The protein component of ribonuclease P from Chloroflexota poses a problem of mixed chemistry. Its binding site spreads over strands, helices and loops, with oily side chains lying among positively charged lysines and arginines. A binder has to cover that surface while paying for any water it strips from polar groups.

The target sequence: MQKNFRLTKSSDFADIRKHGKAWSNEDLTLIVKSSNLDMQPISRFGFIVSKKVGNAVVRNRCKRHMRESIKQFAIRKGYDLVFIARPSIANKNHEEIINSMHKLLYSAKLVKC

The starting design, an 80-residue minibinder: EPLEEYTPEVAEEFISDARELRAYFREAARAAREAGEPPPFSGNPEFYKGVGFEVAFFPDRVAILRVVNGEESVEFHPLD

Backbone model:
């Protein structure tokens, strides 16, 4: 059941706007933060598949697919990225998944084109 | 990519995302400590901006900010 505390003008509004960002579409949510690796500014990638997508075999195959697909993008260095696959991704083919990832990366300004 | 409009179903998707993210962060932090590496995604909430709402991900809750009839409100949803 919904557990709501209705707060207007709480300090949480200000704190929320200071932090990393998320982008979302029907298939995926992308979470982006600046990396905390100072010496070598690289980007790190995490891939999560919702349990609603399927059993462990199905979810691991989906993770592997996204992990391989990320390699074709020229992604800005210095960020930690996590993709979370929503249930609708089970209905998508290889090209649709790549396009879904690209749209979020582009919106997050992590790829040039 | 078009921004999502608020519905209770969209809100449930973000709450589900947050639960998956919390589980991921906990496992990633444990693995990083065992490897002697800094943890990924330390310390800060994540946020999404949609049409007429924003979502913030905290370690123990999701905050959903809405503007309805010109009034701002924040709802907190615990991650059990």
């Amino acid at each position: 059941m919904q557990k709501n505390f209705r707060l207007t003008k709480s300090s949480d509004f200000a704190d929320i706007r200071k932090h990393g960002k998320a982008w979302s579409n029907e298939d995926l949510t992308l979470i982006v933060k600046s990396s905390n690796l100072d010496m070598q500014p690289i980007s790190r990638f995490g891939f999560i598949v919702s349990k609603k997508v399927g059993n462990a075999v199905v979810r691991n195959r989906c993770k592997r697919h996204m992990r391989e697909s990320i390699k074709q993008f020229a992604i800005r260095k210095g960020y930690d990225l996590v993709f979370i696959a929503r249930p609708s991704i089970a209905n998508k083919n290889h090209e649709e998944i790549i396009n879904s990832m690209h749209k979020l990366l582009y919106s997050a300004k992590l790829v040039k084109c | 990519e078009p921004l999502e409009e608020y519905t209770p179903e969209v809100a449930e998707e973000f709450i589900s995302d947050a639960r998956e993210l919390r589980a991921y962060f906990r496992e990633a932090a444990r693995a990083a400590r065992e490897a002697g590496e800094p943890p990924p995604f330390s310390g800060n909430p994540e946020f999404y901006k949609g049409v007429g709402f924003e979502v913030a991900f905290f370690p123990d809750r999701v905050a959903i900010l809405r503007v309805v009839n010109g009034e701002e409100s924040v709802e907190f949803h615990p991650l059990d």

The binder meets the target with a helix, four strands and several loops. Each step changes the best design so far and is compared with it, and only improvements are carried forward. All structures and binding effects described here are computed predictions, not measurements.

## Step 1: Positions 4 and 21

What happens with E to A at position 4 and L to R at position 21? The binder's loop residue E4 forms a salt bridge with target R86, and its helix residue L21 rests on target I31, V82 and I84.

Result: The pair is predicted to be very damaging, and no reliable binding pose emerges. Burying a charge among oily side chains is a likely cause, though the lost salt bridge could contribute.

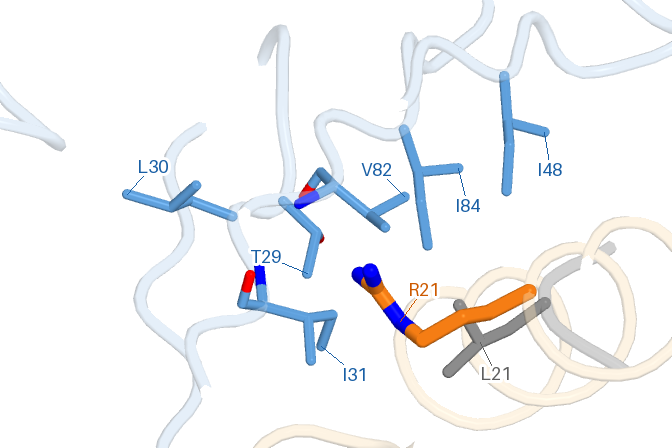
L to R at position 21, overlaid on the earlier pose, with the old side chain gray, the new one orange and target residues including I31, V82 and I84 blue. Only one of the repeated predictions is pictured each time, with dashes for its possible hydrogen bonds; some don't hold up in repeat predictions, and the text doesn't count them.

## Step 2: Positions 46 and 74

How do two strand changes fare, E to F at position 46 and V to L at position 74? E46 touches target I31 and pairs with the charge of K33, while V74 contacts target L7 and F13.

Result: This variant is predicted to bind far better and becomes the best design so far. F46 lies against target G20 and I31, and L74 adds target T8 and K9 to the valine's contacts. Binder E20 also gains a salt bridge with target K51. Extra nonpolar burial probably outweighs the lost K33 pairing, but neither change can be credited alone.

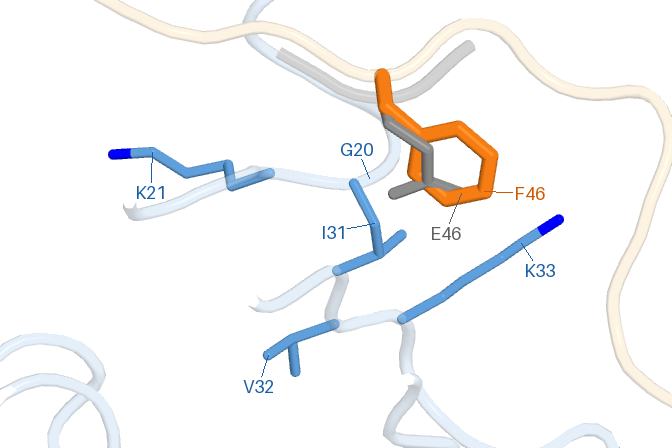
E to F at position 46, beside target G20, I31 and K33.

## Step 3: Positions 17 and 47

What about D to G at position 17 and F to I at position 47? On the helix, D17 hydrogen-bonds to target T29, touches I84 and forms a salt bridge with R86. On the first strand, F47 covers target F13, I16 and R17, and its backbone pairs with G20 and A22.

Result: The predicted effect is strongly negative, with no convincing complex. Glycine removes the polar contacts and may loosen the helix, while isoleucine may not fill the ring's space.

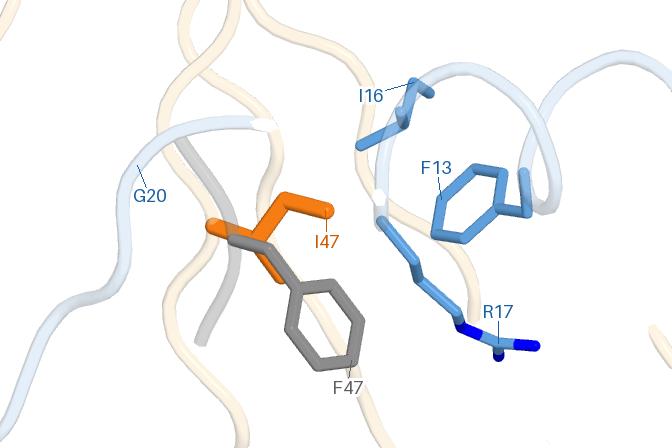
F to I at position 47, near target F13, I16 and R17.

## Step 4: Positions 17 and 54

What follows from D to F at position 17 and E to N at position 54? Both acids pair with target arginines, D17 with R86 and E54 with R17. From the second strand, E54 also touches target F13.

Result: The design is predicted to bind far worse, and in a different pose. F17 lies against target S24, T29 and R86, and N54 has no stable contact. The ring's packing apparently cannot make up for the missing charge pairs.

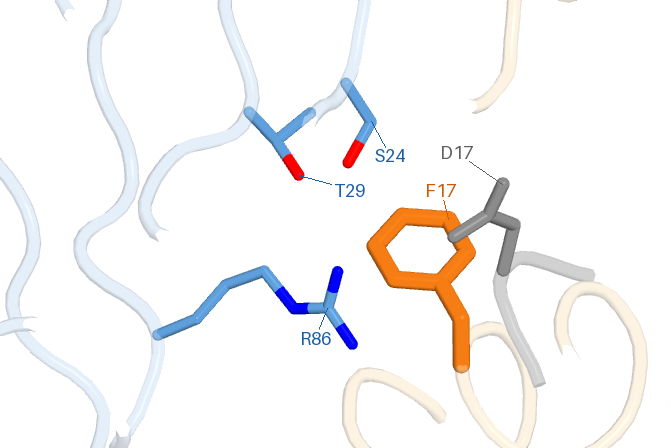
D to F at position 17, near target S24, T29 and R86, with the old binder overlaid on the new pose.

## Step 5: Positions 21 and 46

What do L to V at position 21 and F to M at position 46 do? Both old residues touch target I31, with L21 also reaching target I84 and F46 reaching target G20.

Result: Together they are predicted to be highly damaging. V21 and M46 keep those partners, and M46 adds target K33, so local contacts explain little. Binder E20 loses its hold on target S50 and K51, which may reflect a shifted helix.

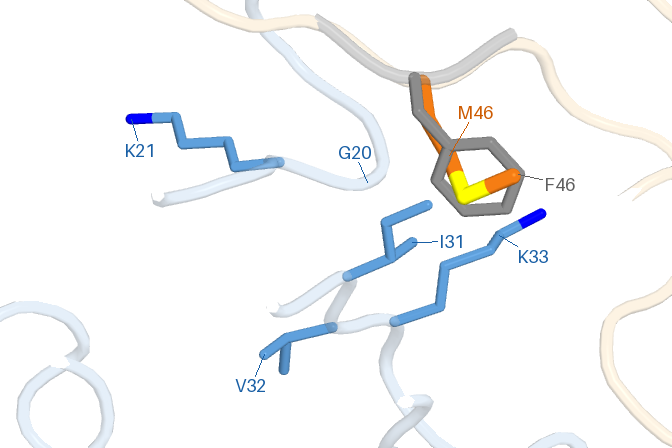
F to M at position 46, beside target G20, I31 and K33.

## Step 6: Positions 4 and 76

How does the design respond to E to R at position 4 and F to Y at position 76? E4 hydrogen-bonds to target S24 and pairs with R86. F76, on the fourth strand, touches target L7.

Result: The pair is predicted to be advantageous, and both changes are carried forward. R4 contacts target S24 and hydrogen-bonds to the backbone of N25. Y76 contacts target R6 and L7 and hydrogen-bonds to the L7 backbone. R4 brings a like charge near target R86, but binder E13 gains a salt bridge there, which may offset the repulsion.

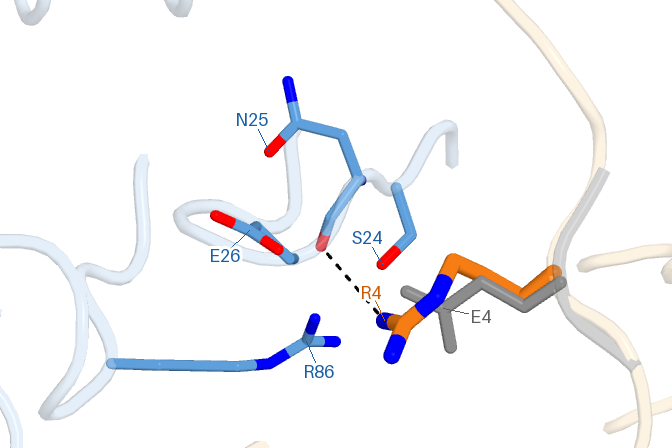
E to R at position 4, near target S24, N25 and R86.

## Step 7: Positions 38 and 76

What comes of P to F at position 38 and Y to L at position 76? The loop residue P38 touches target L37, and its backbone hydrogen-bonds to R44. Y76 sits against target R6 and L7.

Result: Predicted binding is far worse, and the binder cannot be placed with confidence. Leucine lacks tyrosine's ring and hydroxyl, and a bulky group at 38 may disturb the loop.

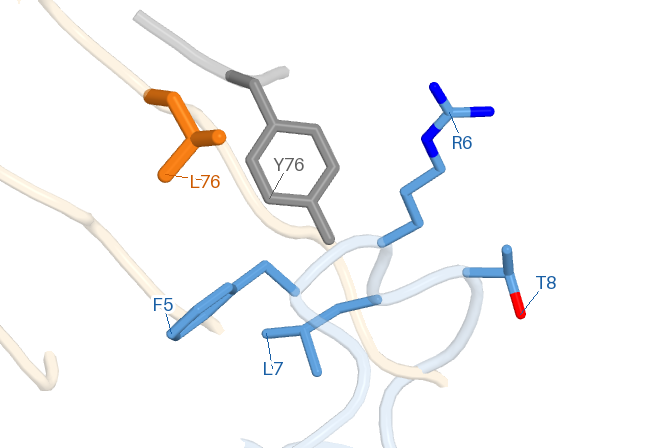
Y to L at position 76, overlaid on the earlier pose near target R6 and L7.

## Step 8: Positions 17 and 45

What is the effect of D to Y at position 17 and P to Q at position 45? D17 links target T29 and R86, while P45, in a loop, rests on target I16 and H19.

Result: The predicted effect is sharply negative, leaving no dependable pose. This fits a need for a small acid at 17, although each replacement there has come with another change.

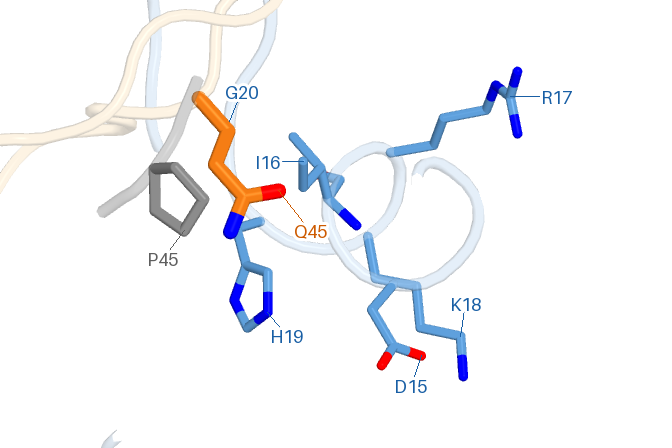
P to Q at position 45, overlaid on the earlier pose near target I16 and H19.

## Step 9: Positions 42 and 61

How do S to N at position 42 and R to F at position 61 fare? The loop residue S42 hydrogen-bonds to target N36, and R61, on the third strand, to the backbone of target F5.

Result: The changes are predicted to be tolerated, with no clear gain, and are not kept. N42 only grazes target K33, while F61 settles against target L7. The old hydrogen bonds may matter little, or the new packing may compensate.

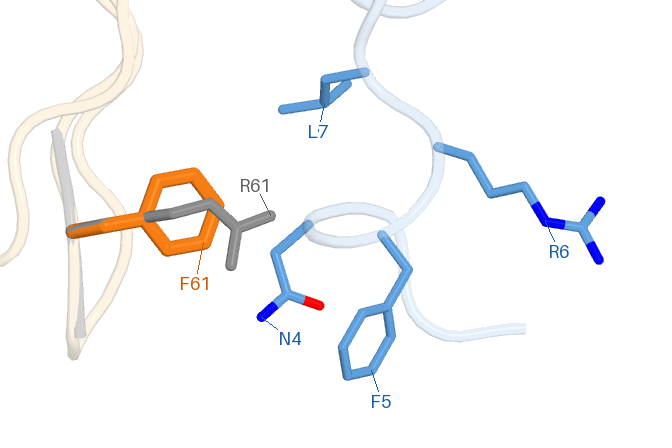
R to F at position 61, near target F5 and L7.

## Step 10: Positions 20 and 25

What happens in the helix with E to P at position 20 and F to Y at position 25? E20 contacts target I48 and S50 and hydrogen-bonds to the K51 backbone. F25 just brushes target V82.

Result: This combination is predicted to be severely damaging, with no well-defined complex. Proline cannot donate the backbone hydrogen bond a helix needs, making it the likelier culprit.

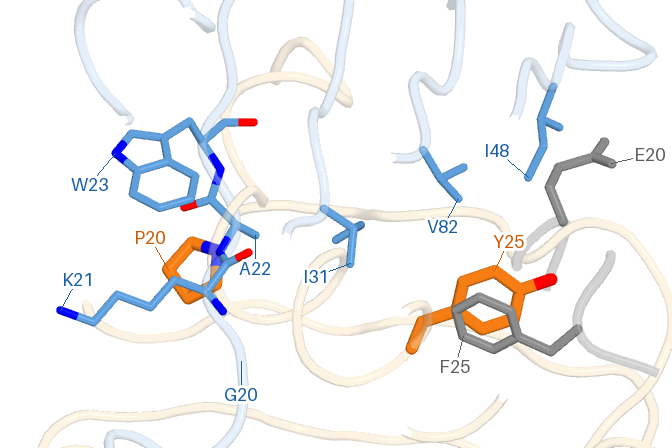
E to P at position 20 and F to Y at position 25, overlaid on the earlier pose with target I31, I48 and V82.

## Step 11: Positions 13 and 45

What about E to D at position 13 and P to M at position 45? E13 reaches from the helix to pair with target R86, and P45 touches target I16 and H19.

Result: The variant is predicted to bind much worse, and its placement is uncertain. Aspartate may be too short for the salt bridge, or the loop may need proline's rigidity, which would also fit step 8.

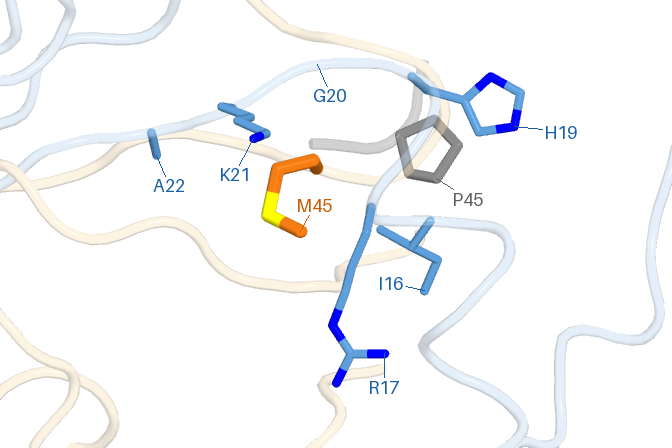
P to M at position 45, overlaid on the earlier pose near target I16 and H19.

## Step 12: Positions 24 and 76

What follows from Y to F at position 24 and Y to K at position 76? The helix residue Y24 covers target G46, I48 and V82, while Y76 contacts target R6 and L7.

Result: The predicted effect is large and negative, and no trustworthy pose remains. Lysine replaces a ring with a positive charge that target R6 may repel. The hydroxyl lost at 24 could matter too.

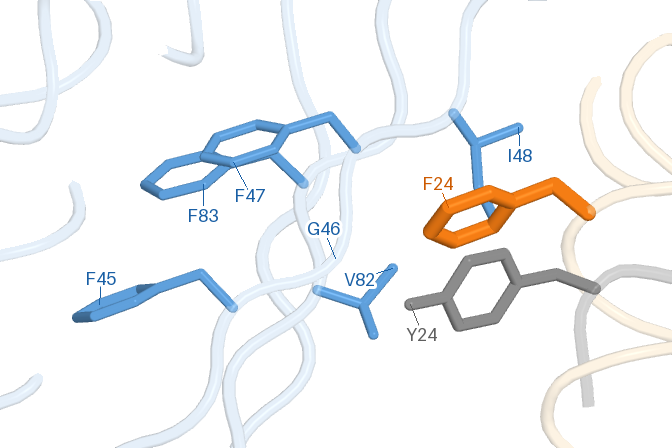
Y to F at position 24, overlaid on the earlier pose near target G46, I48 and V82.

## Step 13: Positions 61 and 65

How does the third strand take R to V at position 61 and L to F at position 65? R61 hydrogen-bonds to the backbone of target F5, and L65 lies against target S10 and F13.

Result: The changes are predicted to be very damaging, with no clear binding arrangement. Since R61 is replaced without apparent cost in step 9, crowding at 65 is the more plausible cause.

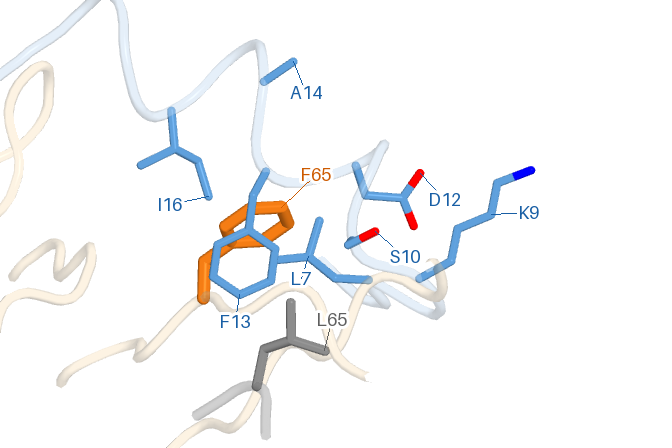
L to F at position 65, overlaid on the earlier pose near target S10 and F13.

## Step 14: Positions 47 and 54

What if F to I at position 47 is combined with E to N at position 54? Both old residues meet target F13 and R17, with E54 supplying a salt bridge.

Result: Much worse binding is predicted, without a credible pose. Each change has already appeared in a poor variant. Together they probably weaken the grip on this target helix, but their separate costs are unknown.

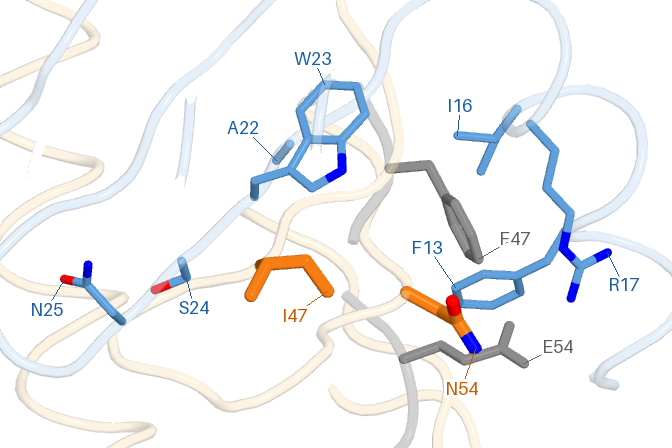
F to I at position 47 and E to N at position 54, overlaid on the earlier pose with target F13, I16 and R17.

## Step 15: Positions 38 and 76

What do P to E at position 38 and Y to F at position 76 do? P38 contacts target L37 and R44, while Y76 touches target R6 and hydrogen-bonds to the L7 backbone.

Result: The predicted effect is about neutral, so the best design so far stands. E38 keeps the backbone bond to target R44, and F76 still touches target L7 but loses the hydrogen bond. Alongside steps 7 and 12, this suggests the ring at 76 matters more than its hydroxyl.

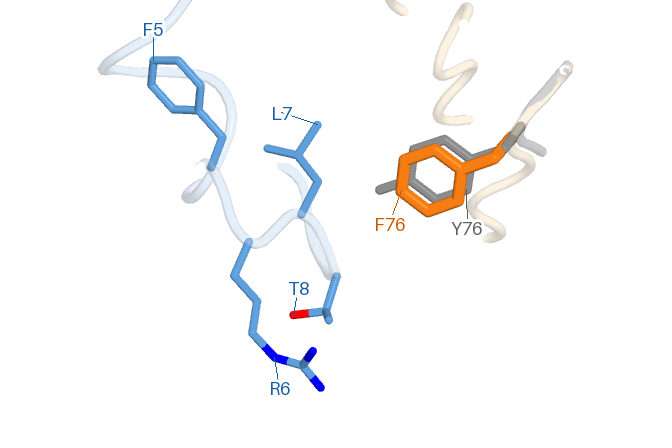
Y to F at position 76, near target R6 and L7.

## Step 16: Positions 54 and 65

What comes of E to Q at position 54 and L to W at position 65? E54 pairs with target R17, L65 touches target S10, and both contact target F13.

Result: The pair is predicted to be strongly damaging, and no reliable complex is found. Glutamine cannot form the salt bridge, and tryptophan may be too bulky for leucine's place.

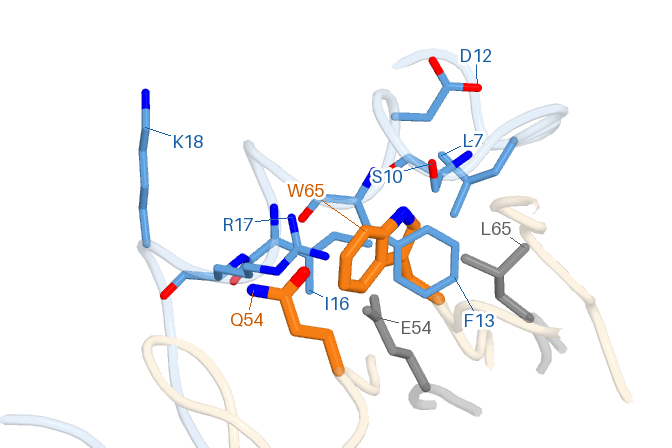
E to Q at position 54 and L to W at position 65, overlaid on the earlier pose with target S10, F13 and R17.

## What this target wants

The best design overall comes from step 6 and is predicted to bind far better than the start. It carries E to R at position 4, E to F at position 46, V to L at position 74 and F to Y at position 76.

Its sequence: EPLREYTPEVAEEFISDARELRAYFREAARAAREAGEPPPFSGNPFFYKGVGFEVAFFPDRVAILRVVNGEESLEYHPLD

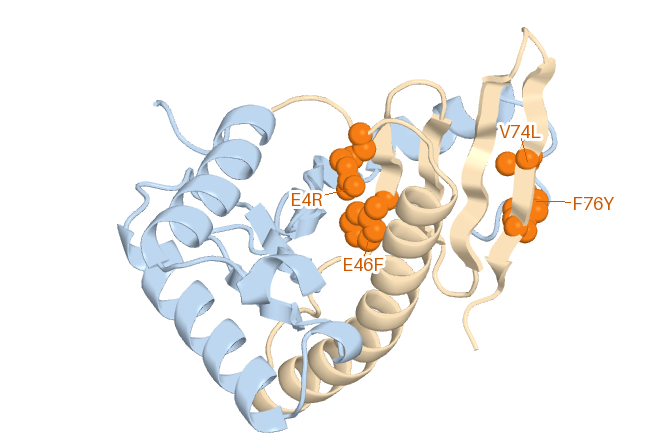
The whole final complex, with the target pale blue, the binder pale orange and side chains that differ from the start as orange spheres.

Because the changes come in pairs, preferences at single positions are inferences. The predictions favor broad nonpolar coverage: binder L21, Y24, F41 and F46 over the target's strands, binder F47, L65 and L74 around target F13, and an aromatic ring at 76 beside target L7. They also favor acids facing the target's arginines, with binder E13 and D17 at R86 and binder E54 at R17, and a proline at 45 leading into the strand that pairs with the target's backbone.

Binder positions 38, 42 and 61 appear to allow some variation, and position 4 need not be acidic. The predictions argue against removing the acids at 17 and 54, placing a positive charge at 21 or 76, putting a large ring at 65, or introducing glycine or proline into the binding helix.